Scientist: Which surface of the target, a DUF3025 domain-containing protein from unclassified Betaproteobacteria, does this nanobody cover?

The target sequence is MWRNPRRRLGLCSDRLFLSRNRVIPLQPCADAAEWRAALDALPGVLLSLKCREASVVLADQFVRYALLPWNAAIKSEEQWIALARHRLAAIHGPLAAEWEVRLADTAPMGPRLACAVDRALIEALASAFVAANVRLVSVQPFLIAAFNRIRKQIGNGSCWLVVEEPGRLTLAFIQRGVWIAIRSRRADPRWREMLPELIERESAFLALSAPCTRVIVCAQGDFDTADYEAWDAKAVSYGEMALAWE

The starting nanobody is EVQLVESGGGVVQPGGSLRLSCAASGFTLSDYPMYWYRQAAGIERELIASILTSGTTSYVDSVKGRFTISRDNSENTMYLQMNSLRAEDTGLYYCARLTKPPSFFDVSAGINQLYWGQGTLVTVSS

Co-folded model of the target and the binder:
């Protein structure tokens, strides 16, 4: 029997992405972890796919980010992780102790991006794959997957990368392939109207010498670039970004 | 050295109860998700229950409501309380642990490889 190809799955609080045209809606439970509905559905989905292995992209709503400035005094990966944990705890409080923390691959001697995911989520994910007898080969935060997709497109330039998910808006500024800033916040239902002001505010905070008008938006909600004529705005399908093969 | 030792199996009548134990050594049991599997004659091992480091549990439908997985971190031991036993519950019961702590990004070789105990036999005879 031929083996099924490797699958890529996108996990969000209120839906699963299985392919560009296949999205499984979920019913989130208000008194459970935001990822609970996705993980409850996952074993049945994995069995129905009849694949031998899969990769997972996690919605940014499940991830916390901290950008760590380069520091030549830090000599080991363990020291970098410890710094990341300390920074995340300063931002998010003692619950950060329950998080699994990893550093994304980045350019040498540049800022390092720390990513944190609830340990319970990662364990539930591993257990769902164990239960389905499917090999779990990769787990990526959505922001990282999106960055890797657009890296070639922006080259040595600058870009705002905006990710919108239900209840969550993430803004990242990338310059010459390097993370300069990442901000996450609760999404106002009117985030589309507020986005230009949010980007201007973040640009001022960074003291950027030249304004960056290139904006790439990955939204689960509606987004129309016609509303952003003063900008070099581009919309990219959230589902396609979550499911793109490298 | 990682060791998992199951005990508590035996012969019991339908409707009876047993409590299985899995004593762990060489690691701290509460740092890993833990699993119970069973294997009936001529069938592949099946996952029946899991417990995460948080204490969150899950069960396969065939045992839900009858079996309870738990742990005692001070004794470094996991348990499976089996109630309302049926003839089809007869089999060899194993505890298992992932060979690596679950993580994300590059999980090369997969994170679902398991260390196993030797098993304990449960016989439900009518």
């Amino acid at each position: 029997m031929w083996r099924n190809p490797r699958r890529r799955l996108g996990l969000c609080s209120d839906r699963l992405f299985l392919s560009r045209n296949r999205v499984i809606p979920l019913q989130p439970c208000a008194d459970a972890a935001e990822w609970r509905a996705a993980l409850d559905a996952l074993p049945g989905v994995l069995l129905s796919l009849k694949c031998r292995e899969a990769s997972v992209v996690l919605a940014d709503q499940f991830v916390r980010y901290a950008l760590l400035p380069w520091n030549a005094a830090i000599k080991s990966e363990e020291q970098w992780i410890a710094l990341a944990r300390h920074r995340l705890a300063a931002i998010h409080g003692p619950l950060a102790a329950e998080w699994e923390v990893r550093l994304a691959d980045t350019a040498p001697m540049g800022p390092r991006l720390a990513c944190a995911v609830d340990r319970a989520l990662i364990e539930a994910l591993a257990s769902a794959f164990v239960a389905a007898n499917v090999r779990l080969v990769s787990v990526q935060p959505f922001l990282i997957a999106a960055f890797n997709r657009i890296r070639k497109q922006i080259g040595n330039g600058s870009c705002w990368l905006v990710v919108e998910e239900p209840g969550r808006l993430t803004l990242a500024f990338i310059q010459r392939g390097v993370w300069i800033a990442i901000r996450s916040r609760r999404a106002d239902p009117r985030w589309r109207e507020m986005l230009p002001e949010l980007i201007e505010r973040e640009s001022a905070f960074l003291a950027l010498s030249a304004p960056c008008t290139r904006v790439i938006v990955c939204a689960q909600g509606d987004f129309d670039t016609a509303d952003y004529e003063a900008w070099d705005a581009k919309a990219v399908s959230y589902g396609e970004m979550a499911l793109a093969w490298e | 050295e990682v060791q998992l030792v199951e005990s508590g199996g035996g012969v019991v009548q339908p409707g009876g109860s047993l409590r299985l134990s899995c004593a762990a050594s060489g690691f701290t049991l509460s740092d890993y998700p833990m699993y119970w599997y069973r294997q009936a004659a001529g069938i592949e091992r099946e996952l029946i229950a899991s417990i995460l480091t948080s204490g969150t549990t899950s069960y396969v439908d065939s045992v839900k409501g009858r079996f309870t997985i738990s742990r005692d971190n001070s004794e470094n031991t996991m348990y499976l309380q089996m109630n309302s036993l049926r003839a089809e519950d007869t089999g060899l019961y194993y505890c298992a642990r992932l060979t690596k702590p679950p993580s994300f990004f590059d999980v090369s070789a997969g994170i679902n490889q398991l260390y196993w105990g030797q098993g304990t036999l449960v016989t439900v005879s009518s």

Colleague: It covers a helix and the neighbouring strands and loop. CDR1 and CDR2 meet the helix around target Glu123 and Ser127, while CDR3 reaches across to target Val139. Numbering is sequential along each chain rather than by an antibody scheme. All the structures and outcomes here are computed predictions, not laboratory measurements.

Scientist: What does L52F+F104L do to the nanobody?

Colleague: In CDR2, Leu52 rests on target Glu123. In CDR3, Phe104 fills a largely hydrophobic patch including target Cys115, Val117, Ile122 and Val139. The mutant is predicted to bind more tightly and becomes the current lead. Phe52 lies against target Ala124 and Ser127, Leu104 keeps part of the patch, and binder Ala109 gains a backbone hydrogen bond to target Leu136. The new ring may cover the helix better, though neither mutation is tested alone.

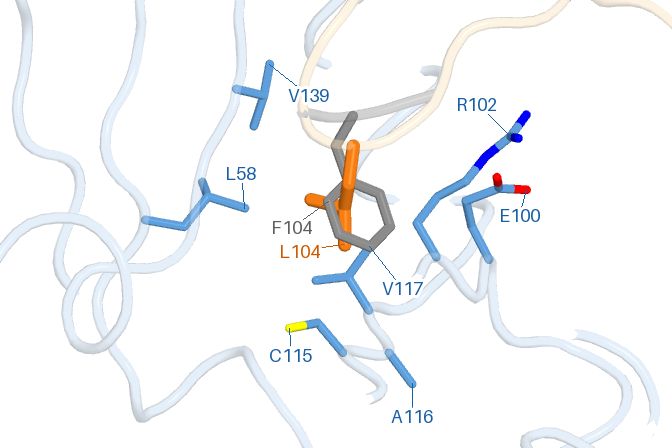
F104L near target Arg102, Cys115 and Val117, with the old side chain gray, the new one orange and target residues blue. In every panel, a dashed line is a polar contact in that particular model; only those that persist from model to model count as bonds in the text.

Scientist: And Y35Q+F52M?

Colleague: Tyr35 in CDR1 hydrogen-bonds to target Ser127, which Phe52 also touches. This is expected to be a far weaker binder. No reliable placement emerges, so I can only infer that flexible chains replace the rings poorly on this helix.

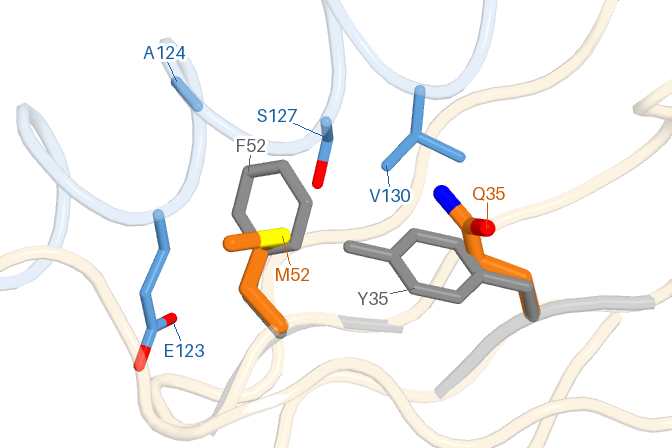
Y35Q+F52M overlaid on the lead's pose, near target Ala124 and Ser127.

Scientist: How about P101K+S103T+F105G, all in CDR3?

Colleague: Pro101 has no consistent contact, and Ser103 touches target Glu100 and Arg102. Phe105 lies against target residues including Cys115, Pro141 and Ile144, and pairs its backbone with Val139. Predicted binding is tighter, making this the current lead. Gly105 keeps the backbone bond, Thr103 only grazes the target, and Lys101 stays free. Hydrogen bonds appear from binder Leu104's backbone to target Arg102 and from binder Asp106 to target Ser138. Perhaps the loop settles better without the bulky ring.

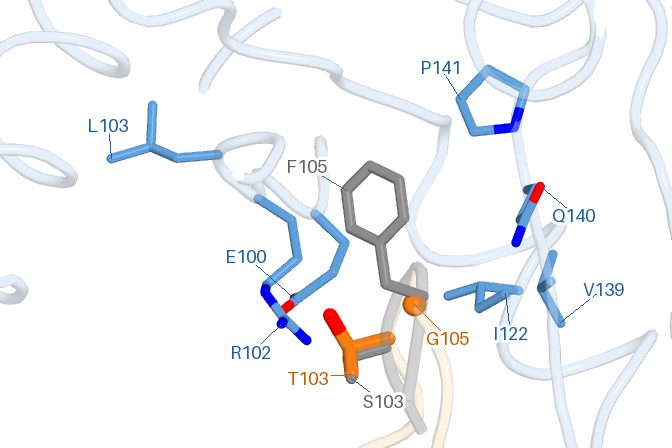
S103T+F105G near target Glu100, Arg102 and Val139.

Scientist: What happens with S108N+I111R+Q113N, further along CDR3?

Colleague: Ser108 makes a backbone hydrogen bond with target Arg135, which Gln113 skims. Ile111 contacts target Ala126 and Leu136. The mutant is expected to be a stronger binder and takes over as the current lead. Asn108 hydrogen-bonds to Arg135 and pairs its backbone with target Leu136 and Val137. Arg111 bonds to target Asn133, while Asn113 stays peripheral. Polar side chains probably suit this target loop.

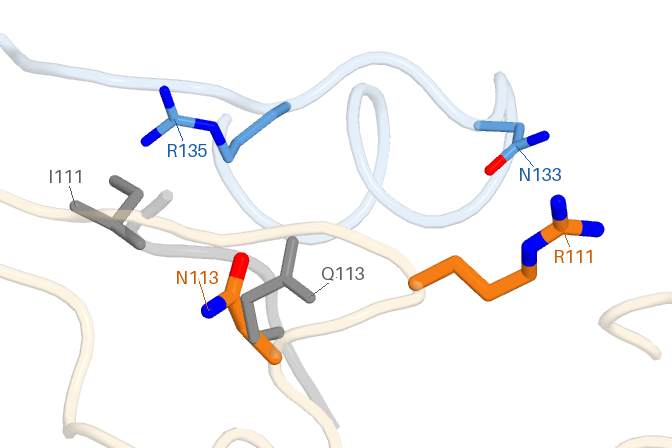
I111R+Q113N near target Asn133 and Arg135, with the old binder overlaid on the new pose.

Scientist: What about P33A+T53R+V107Y?

Colleague: Pro33 in CDR1 and Thr53 in CDR2 both touch target Glu123, with Thr53 hydrogen-bonding to it. Val107 lies along target Leu136 to Val139. The prediction is much weaker binding. Arg53 forms salt bridges with target Glu100 and Glu123 but approaches the positive Arg119. Ala33 loses contact, and binder Tyr35 loses its bond to Ser127, although Tyr107 keeps its backbone pairing. Repulsion and a loosened hold on the helix may outweigh the salt bridges.

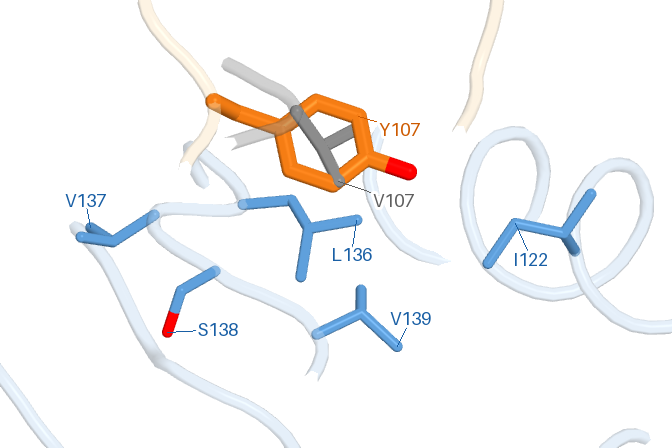
V107Y beside target Leu136, Val137, Ser138 and Val139.

Scientist: How does Y35A+N108P fare?

Colleague: Tyr35 holds target Ser127, and Asn108 bonds along target Arg135 to Val137. This mutant is predicted to bind far more weakly, and its position is uncertain. Alanine lacks the ring and hydroxyl, and proline cannot donate a backbone hydrogen bond, so either could be responsible.

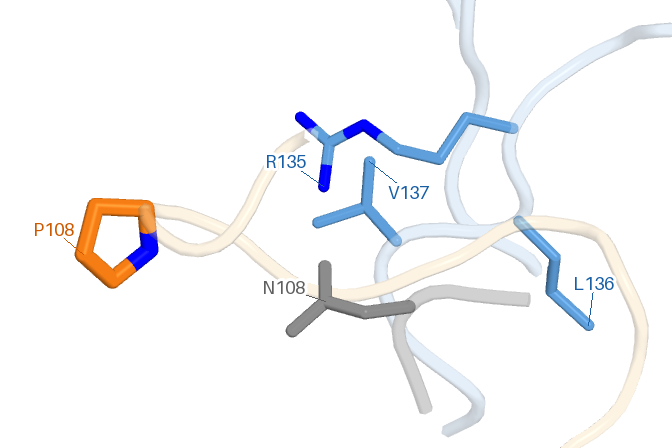
N108P overlaid on the lead's pose, beside target Arg135, Leu136 and Val137.

Scientist: And P102S+N108S?

Colleague: Pro102 in CDR3 sits against target Ile122, Glu123 and Ala126, while Asn108 bonds to the target loop. A much weaker binder is expected, with no dependable pose. Earlier leads tolerate Ser108, so suspicion falls on losing proline's packing and rigidity.

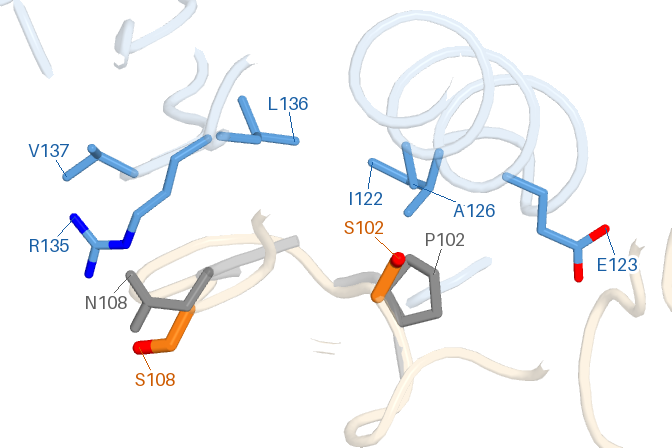
P102S+N108S near target Ile122, Ala126 and Arg135.

Scientist: What comes of D106P+N112E?

Colleague: In the current lead, Asp106 only brushes target Val137 and Ser138, and Asn112, also in CDR3, has no stable partner. Predicted binding is about the same, so the lead stays. Pro106 remains marginal and Glu112 remains free, which may explain the tolerance, even though binder Thr103 loses a hydrogen bond to target Glu100.

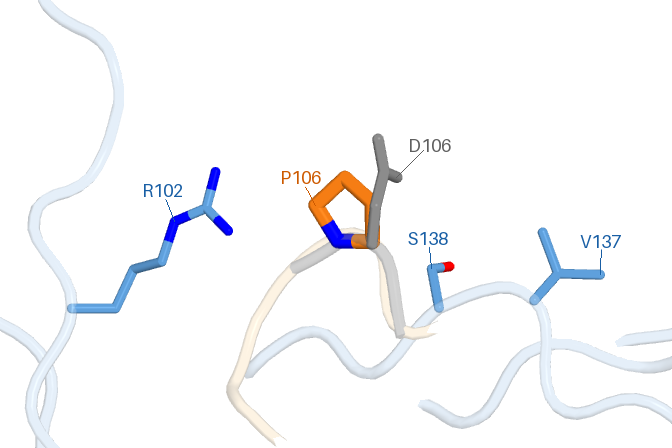
D106P near target Arg102, Val137 and Ser138.

Scientist: What about Y35F+G105A+G110L?

Colleague: Tyr35 bonds to target Ser127, Gly105 pairs with target Val139, and Gly110 in CDR3 skims target Val130, Val134 and Arg135. The mutant is predicted to bind much more weakly. It docks differently, with Phe35 and Leu110 making only faint contact and Ala105 losing the backbone bond. The missing hydroxyl may matter, or CDR3 may need glycine's small size and flexibility.

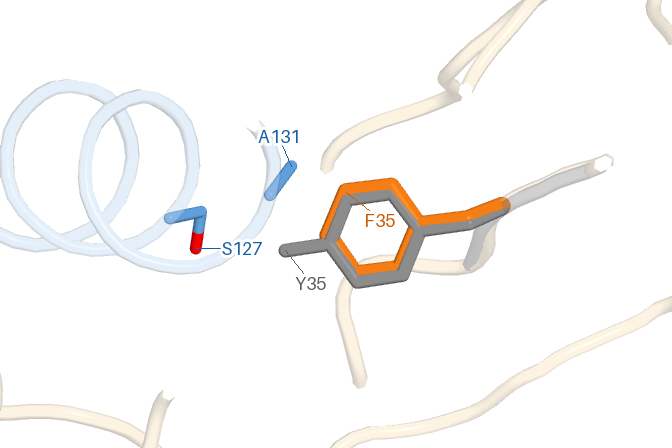
Y35F near target Ser127 and Ala131, with the old binder overlaid on the new pose.

Scientist: And F52K+T103N+V107L?

Colleague: Phe52 covers target Ala124 and Ser127, Thr103 bonds to target Glu100, and Val107 pairs with target Val137. Far weaker binding is predicted, without a trustworthy pose. Lysine may cover the helix poorly, and replacing the beta-branched threonine and valine could disfavor an extended CDR3 backbone.

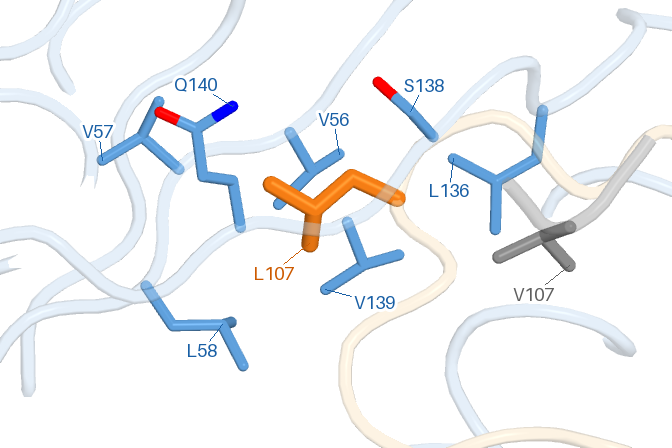
V107L overlaid on the lead's pose, near target Leu136, Ser138 and Val139.

Scientist: How does T56S+D106P+R111I compare?

Colleague: Thr56 in CDR2 has no regular contact, Asp106 grazes target Val137 and Ser138, and Arg111 bonds to target Asn133. This one is expected to be a weaker binder. Ile111 hardly reaches Asn133, while Ser56 and Pro106 change little. Since D106P also appears in a neutral mutant, the lost arginine bond is the likeliest cause.

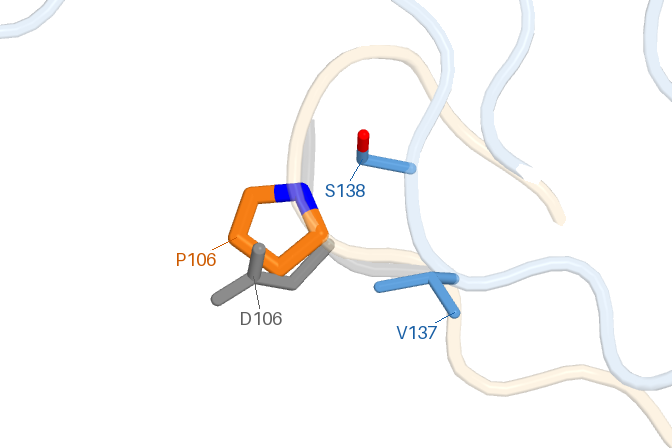
D106P beside target Val137 and Ser138.

Scientist: What does Y35D+G105N+A109D do?

Colleague: Tyr35 and Gly105 bond to target Ser127 and Val139, respectively. Ala109 nestles against target Ala126 and pairs with Leu136. The mutant is predicted to bind far more weakly and has no clear placement. Aspartate at 109 would put a charge beside nonpolar residues, though the other mutations could hurt as much.

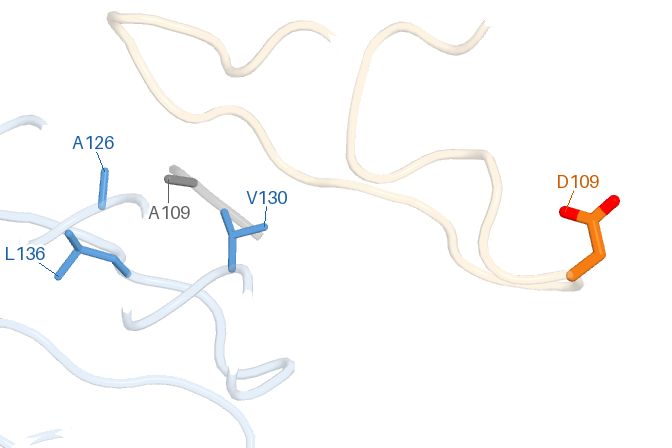
A109D overlaid on the lead's pose, near target Ala126, Val130 and Leu136.

Scientist: And F52V+T103H+L104E?

Colleague: Phe52 lies on the helix, Thr103 bonds to target Glu100, and Leu104 contacts target Arg102, Cys115, Val117, Val139 and Pro141. The expectation is a much weaker binder, with contacts too uncertain to read. Burying glutamate in that mostly hydrophobic patch is plausibly costly despite the nearby Arg102, and valine offers the helix less surface.

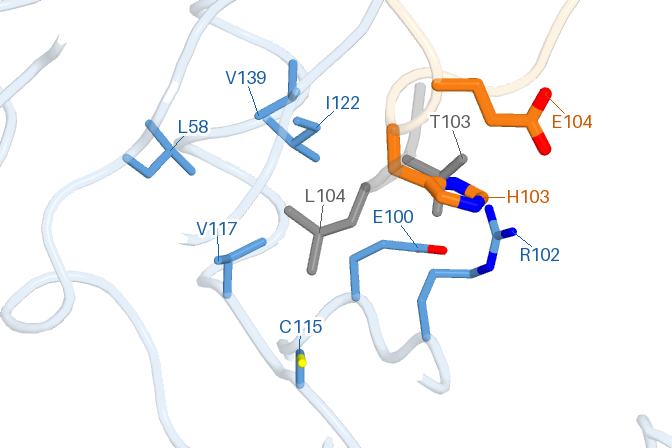
T103H+L104E overlaid on the lead's pose, near target Glu100, Arg102 and Val117.

Scientist: What about T53K+L104N+A109I?

Colleague: Thr53 bonds to target Glu123, Leu104 occupies the hydrophobic patch, and Ala109 touches target Ala126. Binding is predicted to be far weaker, and no pose is convincing. Lysine may lose threonine's close bonds, asparagine may be too polar for the patch, and isoleucine may crowd the helix.

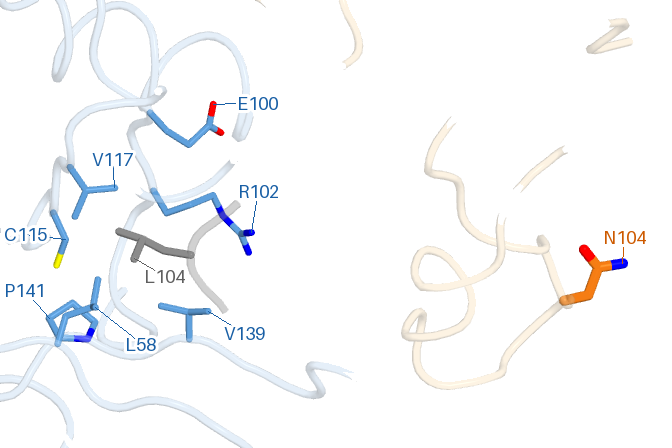
L104N overlaid on the lead's pose, near target Cys115, Val117 and Val139.

Scientist: Which design comes out best overall?

Colleague: The one carrying L52F+P101K+S103T+F104L+F105G+S108N+I111R+Q113N. It is expected to be a far stronger binder than the start, and its interface is modelled with confidence.

Its sequence is EVQLVESGGGVVQPGGSLRLSCAASGFTLSDYPMYWYRQAAGIERELIASIFTSGTTSYVDSVKGRFTISRDNSENTMYLQMNSLRAEDTGLYYCARLTKKPTLGDVNAGRNNLYWGQGTLVTVSS

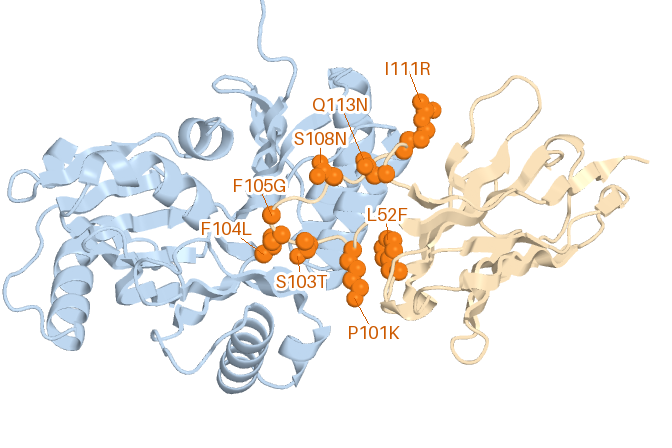
The whole final complex, with the target pale blue, the binder pale orange and side chains that differ from the start as orange spheres.

Scientist: So what does this target want from a binder?

Colleague: The mutations come in groups, so individual preferences are inferences. Against the target helix, the predictions favor binder Tyr35 and Thr53 as hydrogen-bonding partners, an aromatic ring at 52, and compact Pro33, Pro102 and Ala109. Along target Leu136 to Val139, they favor backbone pairing through binder Gly105, Val107, Asn108 and Ala109. A hydrophobic side chain such as leucine suits binder position 104, and polar Asn108 and Arg111 suit target Arg135 and Asn133. Binder positions 106 and 112 look tolerant. The predictions argue against replacing Tyr35, putting positive charges at 52 or 53, making 104 polar, or adding bulk or charge at 109.